# An antibody against a lipoyl-binding domain

A phenylalanine on a loop of the target offered the antibody a large hydrophobic ring, close to a strand available for backbone pairing. The target was a lipoyl-binding domain-containing protein from a Planctomycetaceae bacterium. All structures and binding effects here are a prediction model's presumably reasonable guesses, and none was measured.

Target sequence: MDATSCLELVTPDFGLANELLVVTAWLAKSGDSVTHGEPLVEITANDVTIGVSAPASGTLRQLCVEEDTVVTAGDVLAQIDLEET

Starting antibody Fv: VH: QVQLVQSGAEVKKPGSSVKVSCKASGGSFSSYYTSWVRQAPGQGLEWMGGILPSRGAWNYAQKFQGRVTITADESTSTAYMELSSLRSEDTAVYYCARASDDLLGYSRASLFVLSIWGQGTTVTVSS VL: QSALTQPASVSASPGQSITISCTGTSSEIGDDNYVSWYQQHPGKAPKLLIFDDSKRPSGVSHRFSGSKSGNTASLTISGLQAEDEADYYCASLQSGGANVFGTGTKVTVL

Folding the sequences together gives this model.
């Protein structure tokens, strides 16, 4: 099944201790083809919006958190199956 | 040793867009957070957002929702800030800034300390 | 976005010491919010003076010192010199990586 490399999309570390971040919008869904640099998810911290883009091209295998979920830096947001060579 | 060199001054009409570039030379680019800060004439500094290319992450102040796009081209070590739907209130000097190597490791906040600044790009929005 | 409160201006004679305050709410300036200070001469980009509340980068004069107590950060300039005449801004690091700047203080050397 999983003969390809897999990458985790993680919540970026932009903050200080006890930072509360909320996933506010998924811009892609499980099974989508994604390209390097494509925005995948938006996260909000107070008056700041954080965008997280695909770190490599591949297939978005699984969304690990739903919209309106509180996350912290380092939490896994999704899994991406990297493109085969 | 890293220098941030910005694109030249621009004069724009209301309703148009501007895209300012910020090239890092003489050092690493993708592992650093490049911040965008603007300053209207006679006013203080205002943080707009930034980008950390190695993490595929970027951010912006919510007041710019729908108007700001922050991107990077790692192959040219260049960050970009595009502001659309320009109004006269957007007339300002736009700076890029980032941390220098010697500040890294002091705290989690060190990446967001602005020790290296570009020269600034004046954007004038007038009819 | 509210700005951190600074006095609009401070003036003193050469050789004197001044202190510039930077005040926010507890969520803007608290134990977990690192404060930086920037100096800006007219027509120039800002220059970092203080980071992590009280640390001085290499090449910045020991006449500049920073501190934080409660919800107020302070920049002290001792031995005031003509070249210190400039605008000074505090900045506090917020959740999500934002820097919230203060309103700015013009320092005049008499």
């Amino acid at each position: 099944m999983d003969a390809t490399s897999c990458l985790e999309l993680v919540t970026p570390d932009f903050g200080l201790a006890n930072e509360l971040l909320v996933v506010t919008a998924w811009l892609a869904k499980s099974g989508d083809s994604v390209t390097h640099g494509e925005p995948l998810v938006e996260i909000t911290a107070n008056d700041v919006t954080i965008g997280v883009s695909a770190p490599a091209s591949g297939t978005l295998r699984q969304l690990c958190v739903e919209e309106d979920t509180v996350v912290t830096a380092g939490d896994v947001l999704a899994q991406i199956d990297l493109e085969e060579t | 040793q890293v220098q941030l060199v910005q694109s030249g001054a621009e004069v724009k009409k209301p309703g148009s867009s501007v895209k300012v570039s910020c090239k890092a030379s003489g050092g690493s680019f993708s592992s650093y957070y490049t911040s965008w800060v603007r300053q209207a004439p006679g006013q203080g500094l205002e943080w707009m957002g930034g980008i950390l290319p190695s993490r595929g992450a970027w951010n912006y102040a919510q007041k710019f929702q729908g108007r700001v796009t922050i991107t990077a081209d790692e192959s040219t070590s260049t960050a970009y800030m595009e502001l659309s739907s320009l109004r006269s209130e957007d007339t300002a000097v736009y700076y890029c800034a980032r941390a220098s190597d010697d500040l890294l490791g002091y705290s989690r906040a060190s990446l967001f300390v602005l020790s290296i600044w570009g020269q600034g790009t004046t954007v004038t929005v007038s009819s | 976005q509210s700005a951190l409160t600074q006095p609009a201006s401070v003036s003193a004679s050469p050789g004197q010491s001044i202190t510039i305050s930077c005040t926010g709410t507890s969520s803007e300036i608290g134990d977990d919010n690192y404060v930086s200070w920037y100096q800006q001469h007219p027509g120039k980009a800002p220059k970092l003076l203080i980071f992590d509340d009280s640390k001085r980068p290499s090449g910045v004069s020991h006449r500049f010192s920073g501190s934080k107590s409660g919800n107020t950060a302070s920049l002290t300039i001792s031995g005031l010199q003509a070249e210190d005449e400039a605008d000074y801004y505090c900045a506090s690091l917020q959740s999500g990586g934002a820097n919230v700047f203060g309103t700015g203080t013009k320092v005049t050397v008499l």

Numbering is sequential along each chain. Initially, heavy Gly56, Trp58, Tyr60 and Gln62 made backbone hydrogen bonds with target Ser53, Gly51, Thr49 and Asp47, respectively. Heavy Tyr33, Ala57 and Phe112 gathered around the phenylalanine, target Phe14, while the light chain met target Leu16 and Glu19. Each mutation was made on the incumbent, the best design so far, and compared with it.

## CDR-L3 and the margins of the heavy loops

Trial 1 changed light Gly96 to Ile in CDR-L3, where the glycine backbone hydrogen-bonded to target Glu19. The predicted loss was large. No reliable pose emerged, perhaps because a branched side chain needed more room than this loop offered.

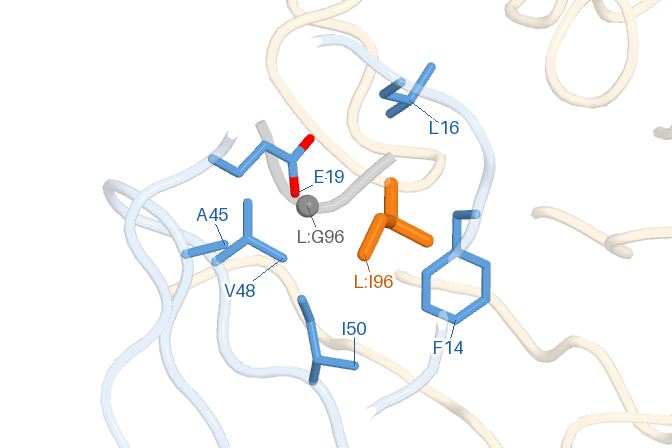
Light Gly96 to Ile, with the old residue gray, the new orange, and target residues including Phe14, Glu19 and Val48 blue. Throughout, dashed lines are the polar contacts of just the one model drawn; the text counts only contacts that most of the models share.

Trial 2 changed heavy Tyr106 to Ser, at a CDR-H3 position without lasting target contact. A large predicted gain made this the incumbent. Serine also stayed off the target, but heavy Trp58 now rested against target Pro39, Val52 and Ser53, while heavy Tyr33 left target Phe14. Removing the bulky ring may have helped indirectly, by letting the antibody settle differently.

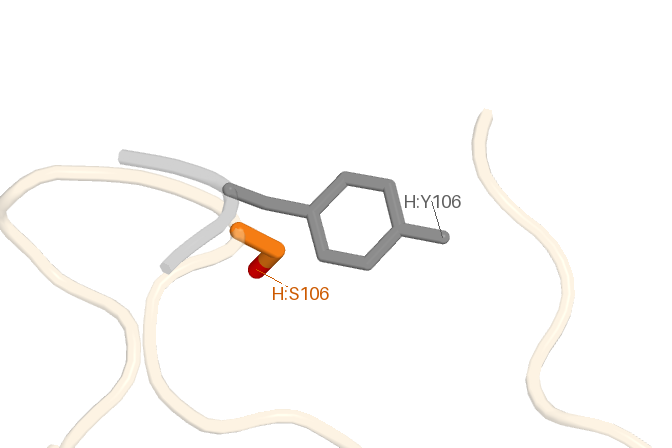
Heavy Tyr106 to Ser, with no target residue near enough to draw.

In trial 3, the mutation was light Ser95 to Ala; the serine only grazed target Leu16, Glu19, Ala45, Asn46 and Val48. It brought a predicted loss. Alanine lay against target Glu19 and heavy Tyr33 regained target Phe14, but heavy Trp58 lost its packing with target Ser53. A hydroxyl probably suited the acidic neighbor better than a methyl group did.

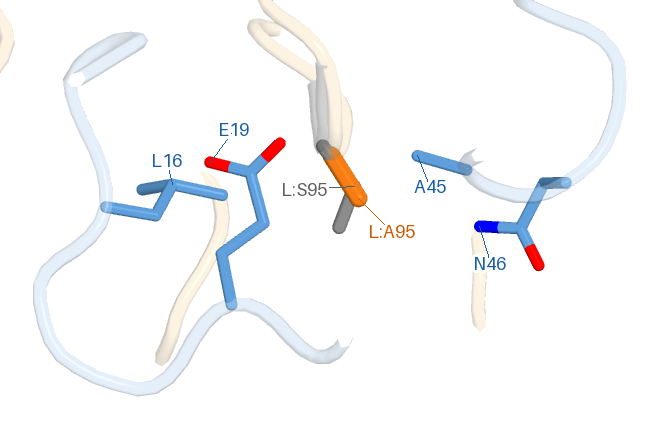
Light Ser95 to Ala, beside target Leu16, Glu19, Ala45 and Asn46.

Trial 4 took heavy Leu52 to Ile in CDR-H2, where leucine had no consistent target partner. The result was a predicted gain, and the mutation was kept. Isoleucine had no partner either, yet heavy Tyr33 returned to target Phe14 and heavy Arg108 reached target Leu16. Heavy Trp58 traded packing against target Val52 and Ser53 for a hydrogen bond to the latter. Branching nearer the backbone may have adjusted the neighboring loops.

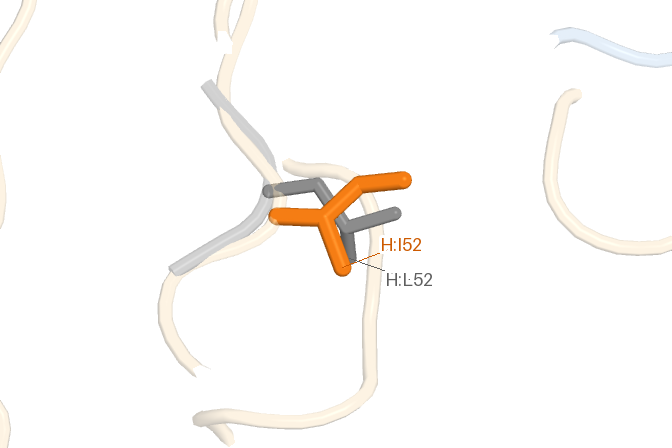
Heavy Leu52 to Ile, with no target residue within drawing range.

## Around target Phe14 and Gly15

Trial 5 changed heavy Tyr33 to Phe, removing the hydroxyl from a CDR-H1 ring that leaned on target Phe14. A large predicted loss followed. The complex could not be placed with confidence, so no contacts explained it; the ring's polar group may have mattered even beside a hydrophobic partner.

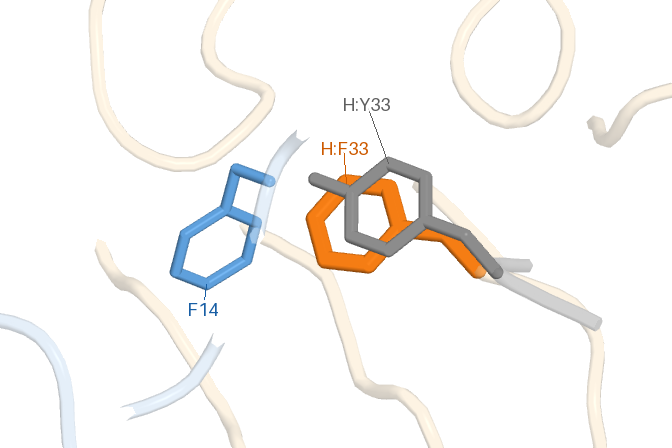
Heavy Tyr33 to Phe, beside target Phe14.

Trial 6 changed heavy Ala109 to Gly in CDR-H3, where alanine just brushed target Gly15. Predicted binding hardly moved, and the incumbent stayed. Glycine brushed the same residue, although hydrogen bonds from heavy Arg108 to the target Leu16 backbone and from light Ser95 to target Glu19 disappeared. The methyl group apparently contributed little.

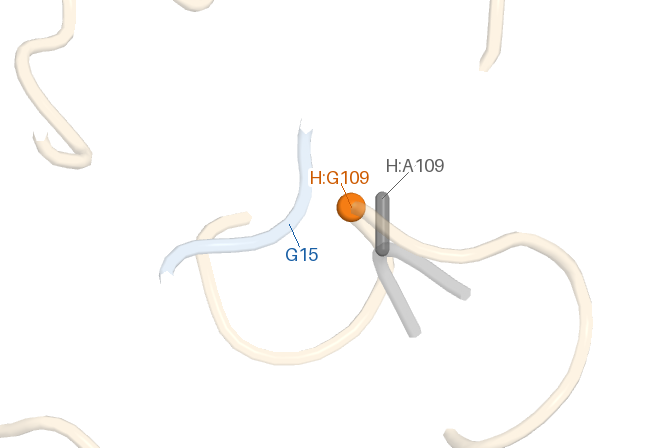
Heavy Ala109 to Gly, beside target Gly15.

Trial 7 tested light Gly96 to Ala, at the backbone contact with target Glu19. It produced a large predicted loss. Alanine touched target Val48 and Ile50, while heavy Arg108 and Phe112 came away from target Gly15. Even a methyl group seemed enough to disturb the fit, or the loop may have needed a backbone shape that glycine adopts most easily.

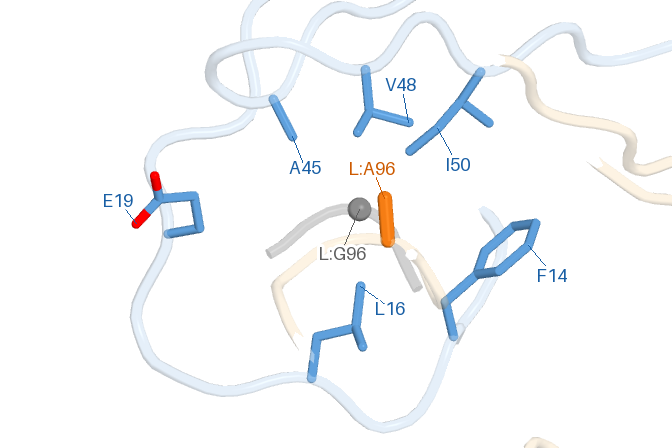
Light Gly96 to Ala, among target residues including Glu19, Val48 and Ile50.

In trial 8, heavy Tyr33 to His replaced the ring lying against target Phe14. The prediction was essentially unchanged, and tyrosine was retained. Histidine only skimmed target Phe14, and heavy Arg108 lost hold of target Leu16. Since histidine was tolerated and phenylalanine was not, ring polarity may have counted for more than close packing.

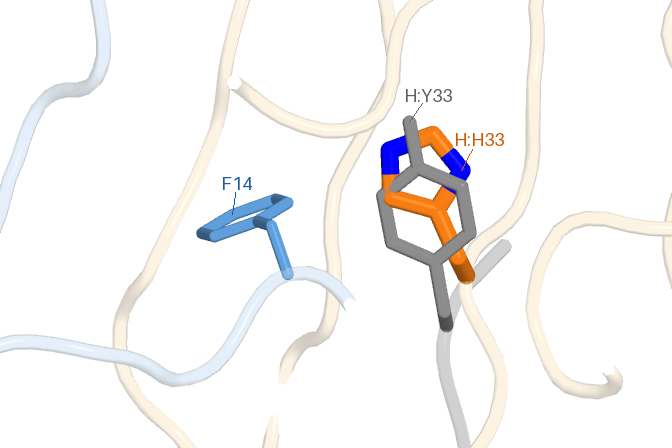
Heavy Tyr33 to His, beside target Phe14.

Trial 9 applied light Gly96 to Ile to the present incumbent, whose glycine still bonded to target Glu19. Again the predicted loss was large. Isoleucine pressed against target Phe14, Val48 and Ile50, but heavy Trp58 and Gln65 lost hydrogen bonds to target Ser53 and Thr49, and heavy Arg108 lost its salt bridge to target Asp13. The added hydrophobic contact apparently came at the expense of the wider fit.

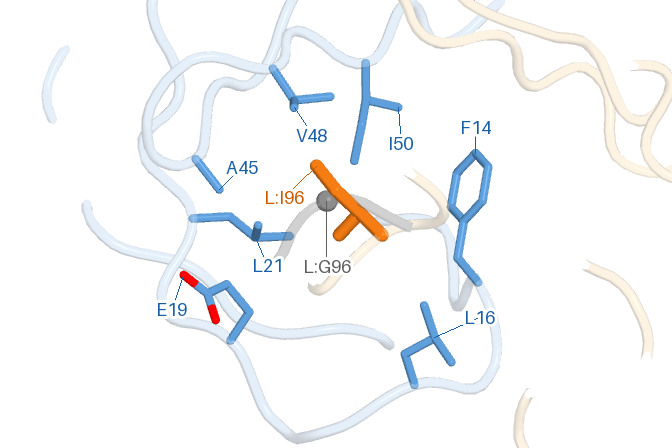
Light Gly96 to Ile, among target residues including Phe14, Glu19, Val48 and Ile50.

## CDR-H2 along the target strand

Trial 10 changed heavy Asn59 to His, where asparagine nestled against target Phe14 and Ile50. This gave a large predicted loss. There was no dependable pose to inspect, but the larger ring may have crowded a position flanked by two strand-pairing residues.

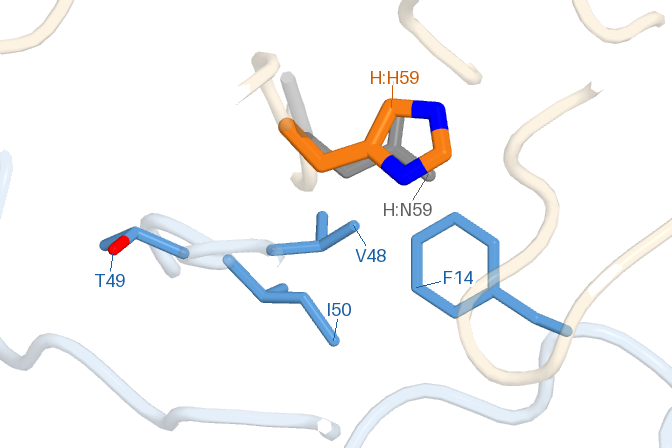
Heavy Asn59 to His, near target Phe14, Val48, Thr49 and Ile50.

Trial 11 took heavy Gly56 to Glu, at the backbone pairing with target Ser53. The outcome was a predicted loss. Glutamate kept that pairing, hydrogen-bonded to target His36 and touched target Ser53 and Pro55. However, heavy Trp58 and Gln65 lost their bonds to target Ser53 and Thr49, suggesting that the side chain shifted the alignment along the strand.

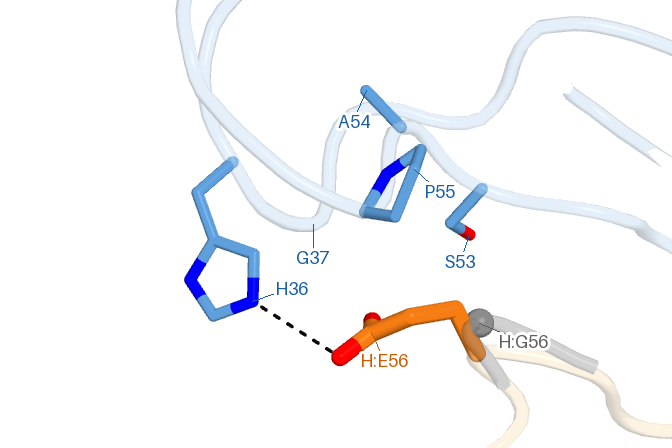
Heavy Gly56 to Glu, near target His36, Ser53 and Pro55.

Trial 12 changed heavy Gly56 to Lys, placing a positive charge at the same pairing with target Ser53. Here the predicted loss was large. Lysine preserved the backbone bond and reached target Pro55, but made no bond to target His36, and the same two hydrogen bonds vanished elsewhere. Losses with both charges pointed toward a need for glycine's small size or flexibility.

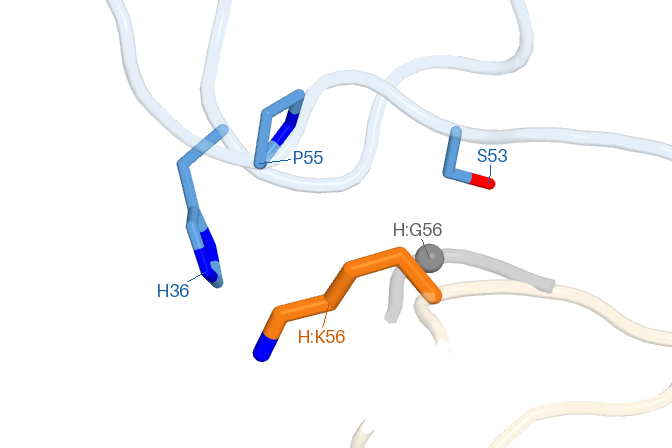
Heavy Gly56 to Lys, near target His36, Ser53 and Pro55.

## The heavy loops and target Pro12 through Ala17

Trial 13 changed heavy Leu111 to Glu, at a CDR-H3 position with no persistent target contact. It yielded a predicted gain and became the incumbent. Glutamate likewise found no partner, and the contacts did not explain the improvement. A polar residue may simply have suited the loop better.

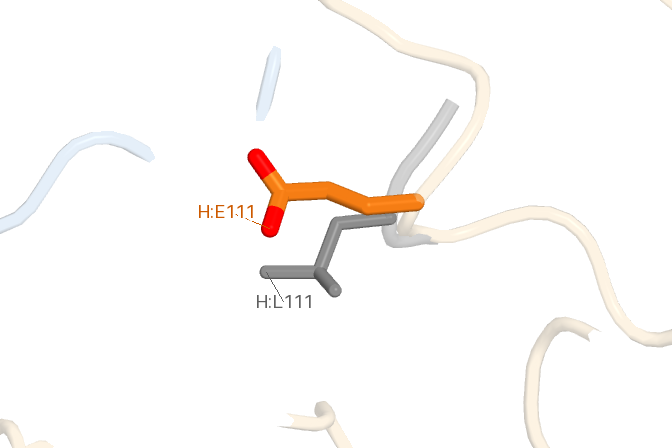
Heavy Leu111 to Glu, with no target residue close enough to show.

Trial 14 reversed a charge with heavy Arg108 to Glu. Arginine formed a salt bridge with target Asp13 and lay along target Gly15, Leu16 and Ala17. Neither a gain nor a loss was predicted, so arginine stayed. Glutamate retained only the contact with target Ala17, implying that the bridge was worth little, as is common for ion pairs exposed to water.

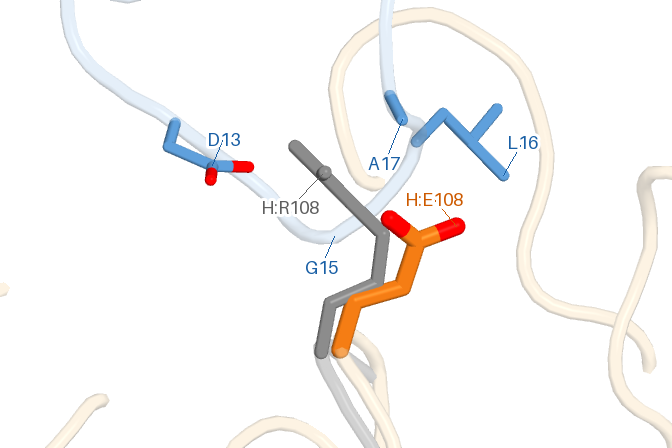
Heavy Arg108 to Glu, beside target Asp13, Gly15, Leu16 and Ala17.

Trial 15 tested heavy Ala109 to Asn, at the faint contact with target Gly15. The design suffered a large predicted loss. Asparagine made similarly faint contact, while heavy Arg108 withdrew from target Gly15 and Leu16 and heavy Gln65 lost its bond to target Thr49. With glycine tolerated earlier, this position appeared to need a small residue.

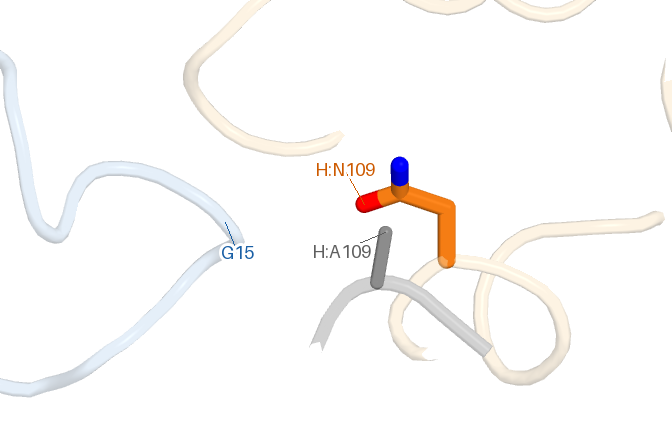
Heavy Ala109 to Asn, beside target Gly15.

In trial 16, heavy Arg108 to Gln neutralized the residue that bridged to target Asp13 and covered target Gly15 through Ala17. Predicted binding held level, and the incumbent remained. Glutamine hydrogen-bonded to the backbone of target Gly15 and touched both that residue and target Ala17. Positive charge again seemed dispensable.

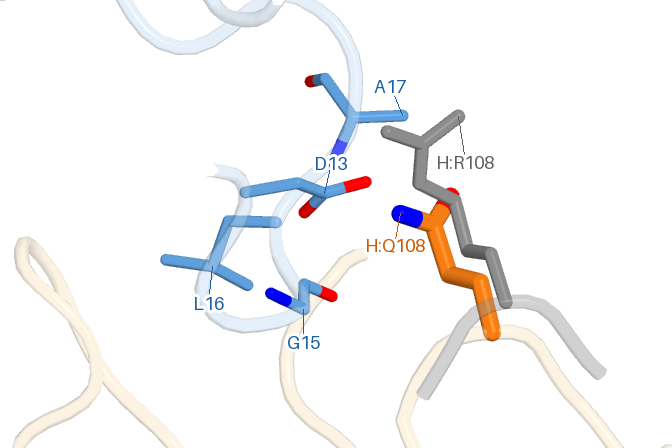
Heavy Arg108 to Gln, beside target Asp13, Gly15, Leu16 and Ala17.

Trial 17 changed heavy Ala57 to His in CDR-H2, where alanine sat against target Pro12. A large loss was predicted. Histidine contacted target Pro12 and Phe14, while heavy Tyr33 and Asn59 both lost that phenylalanine. The new ring probably displaced its existing partners.

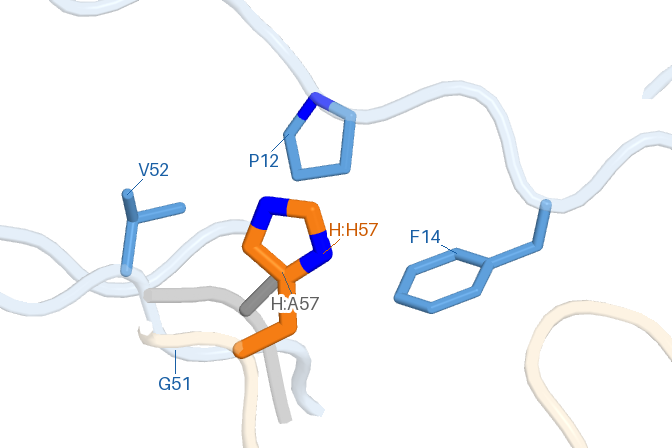
Heavy Ala57 to His, near target Pro12, Phe14, Gly51 and Val52.

## The whole interface

The best design carried heavy Tyr106 to Ser, Leu52 to Ile and Leu111 to Glu. It showed a large predicted gain over the start, with a confidently modelled interface.

Final sequence: VH: QVQLVQSGAEVKKPGSSVKVSCKASGGSFSSYYTSWVRQAPGQGLEWMGGIIPSRGAWNYAQKFQGRVTITADESTSTAYMELSSLRSEDTAVYYCARASDDLLGSSRASEFVLSIWGQGTTVTVSS VL: QSALTQPASVSASPGQSITISCTGTSSEIGDDNYVSWYQQHPGKAPKLLIFDDSKRPSGVSHRFSGSKSGNTASLTISGLQAEDEADYYCASLQSGGANVFGTGTKVTVL

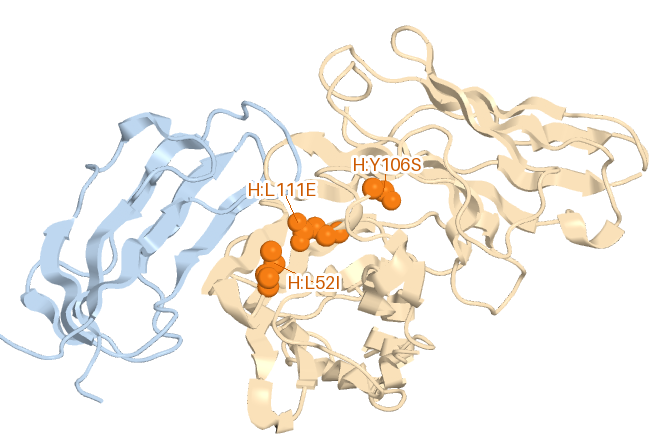
The final complex, with the target pale blue, the antibody pale orange and the mutated side chains as orange spheres.

The predictions favored backbone pairing of heavy Gly56, Trp58, Tyr60 and Gln62 along target Asp47 through Ser53, with heavy Tyr33, Asn59 and Phe112 around target Phe14. They preferred a ring with a polar group at heavy 33, serine at light 95 beside target Glu19, glycine at light 96 and heavy 56, and small residues at heavy 57 and 109. Heavy 108 accepted positive, neutral or negative polar side chains.

Every predicted gain arose outside steady contact with the target: isoleucine at heavy 52, and polar replacements at heavy 106 and 111. The changes to avoid were stripping polarity from heavy 33 or light 95, and adding bulk at light 96 or heavy 56, 57, 59 and 109, even where it created new contacts.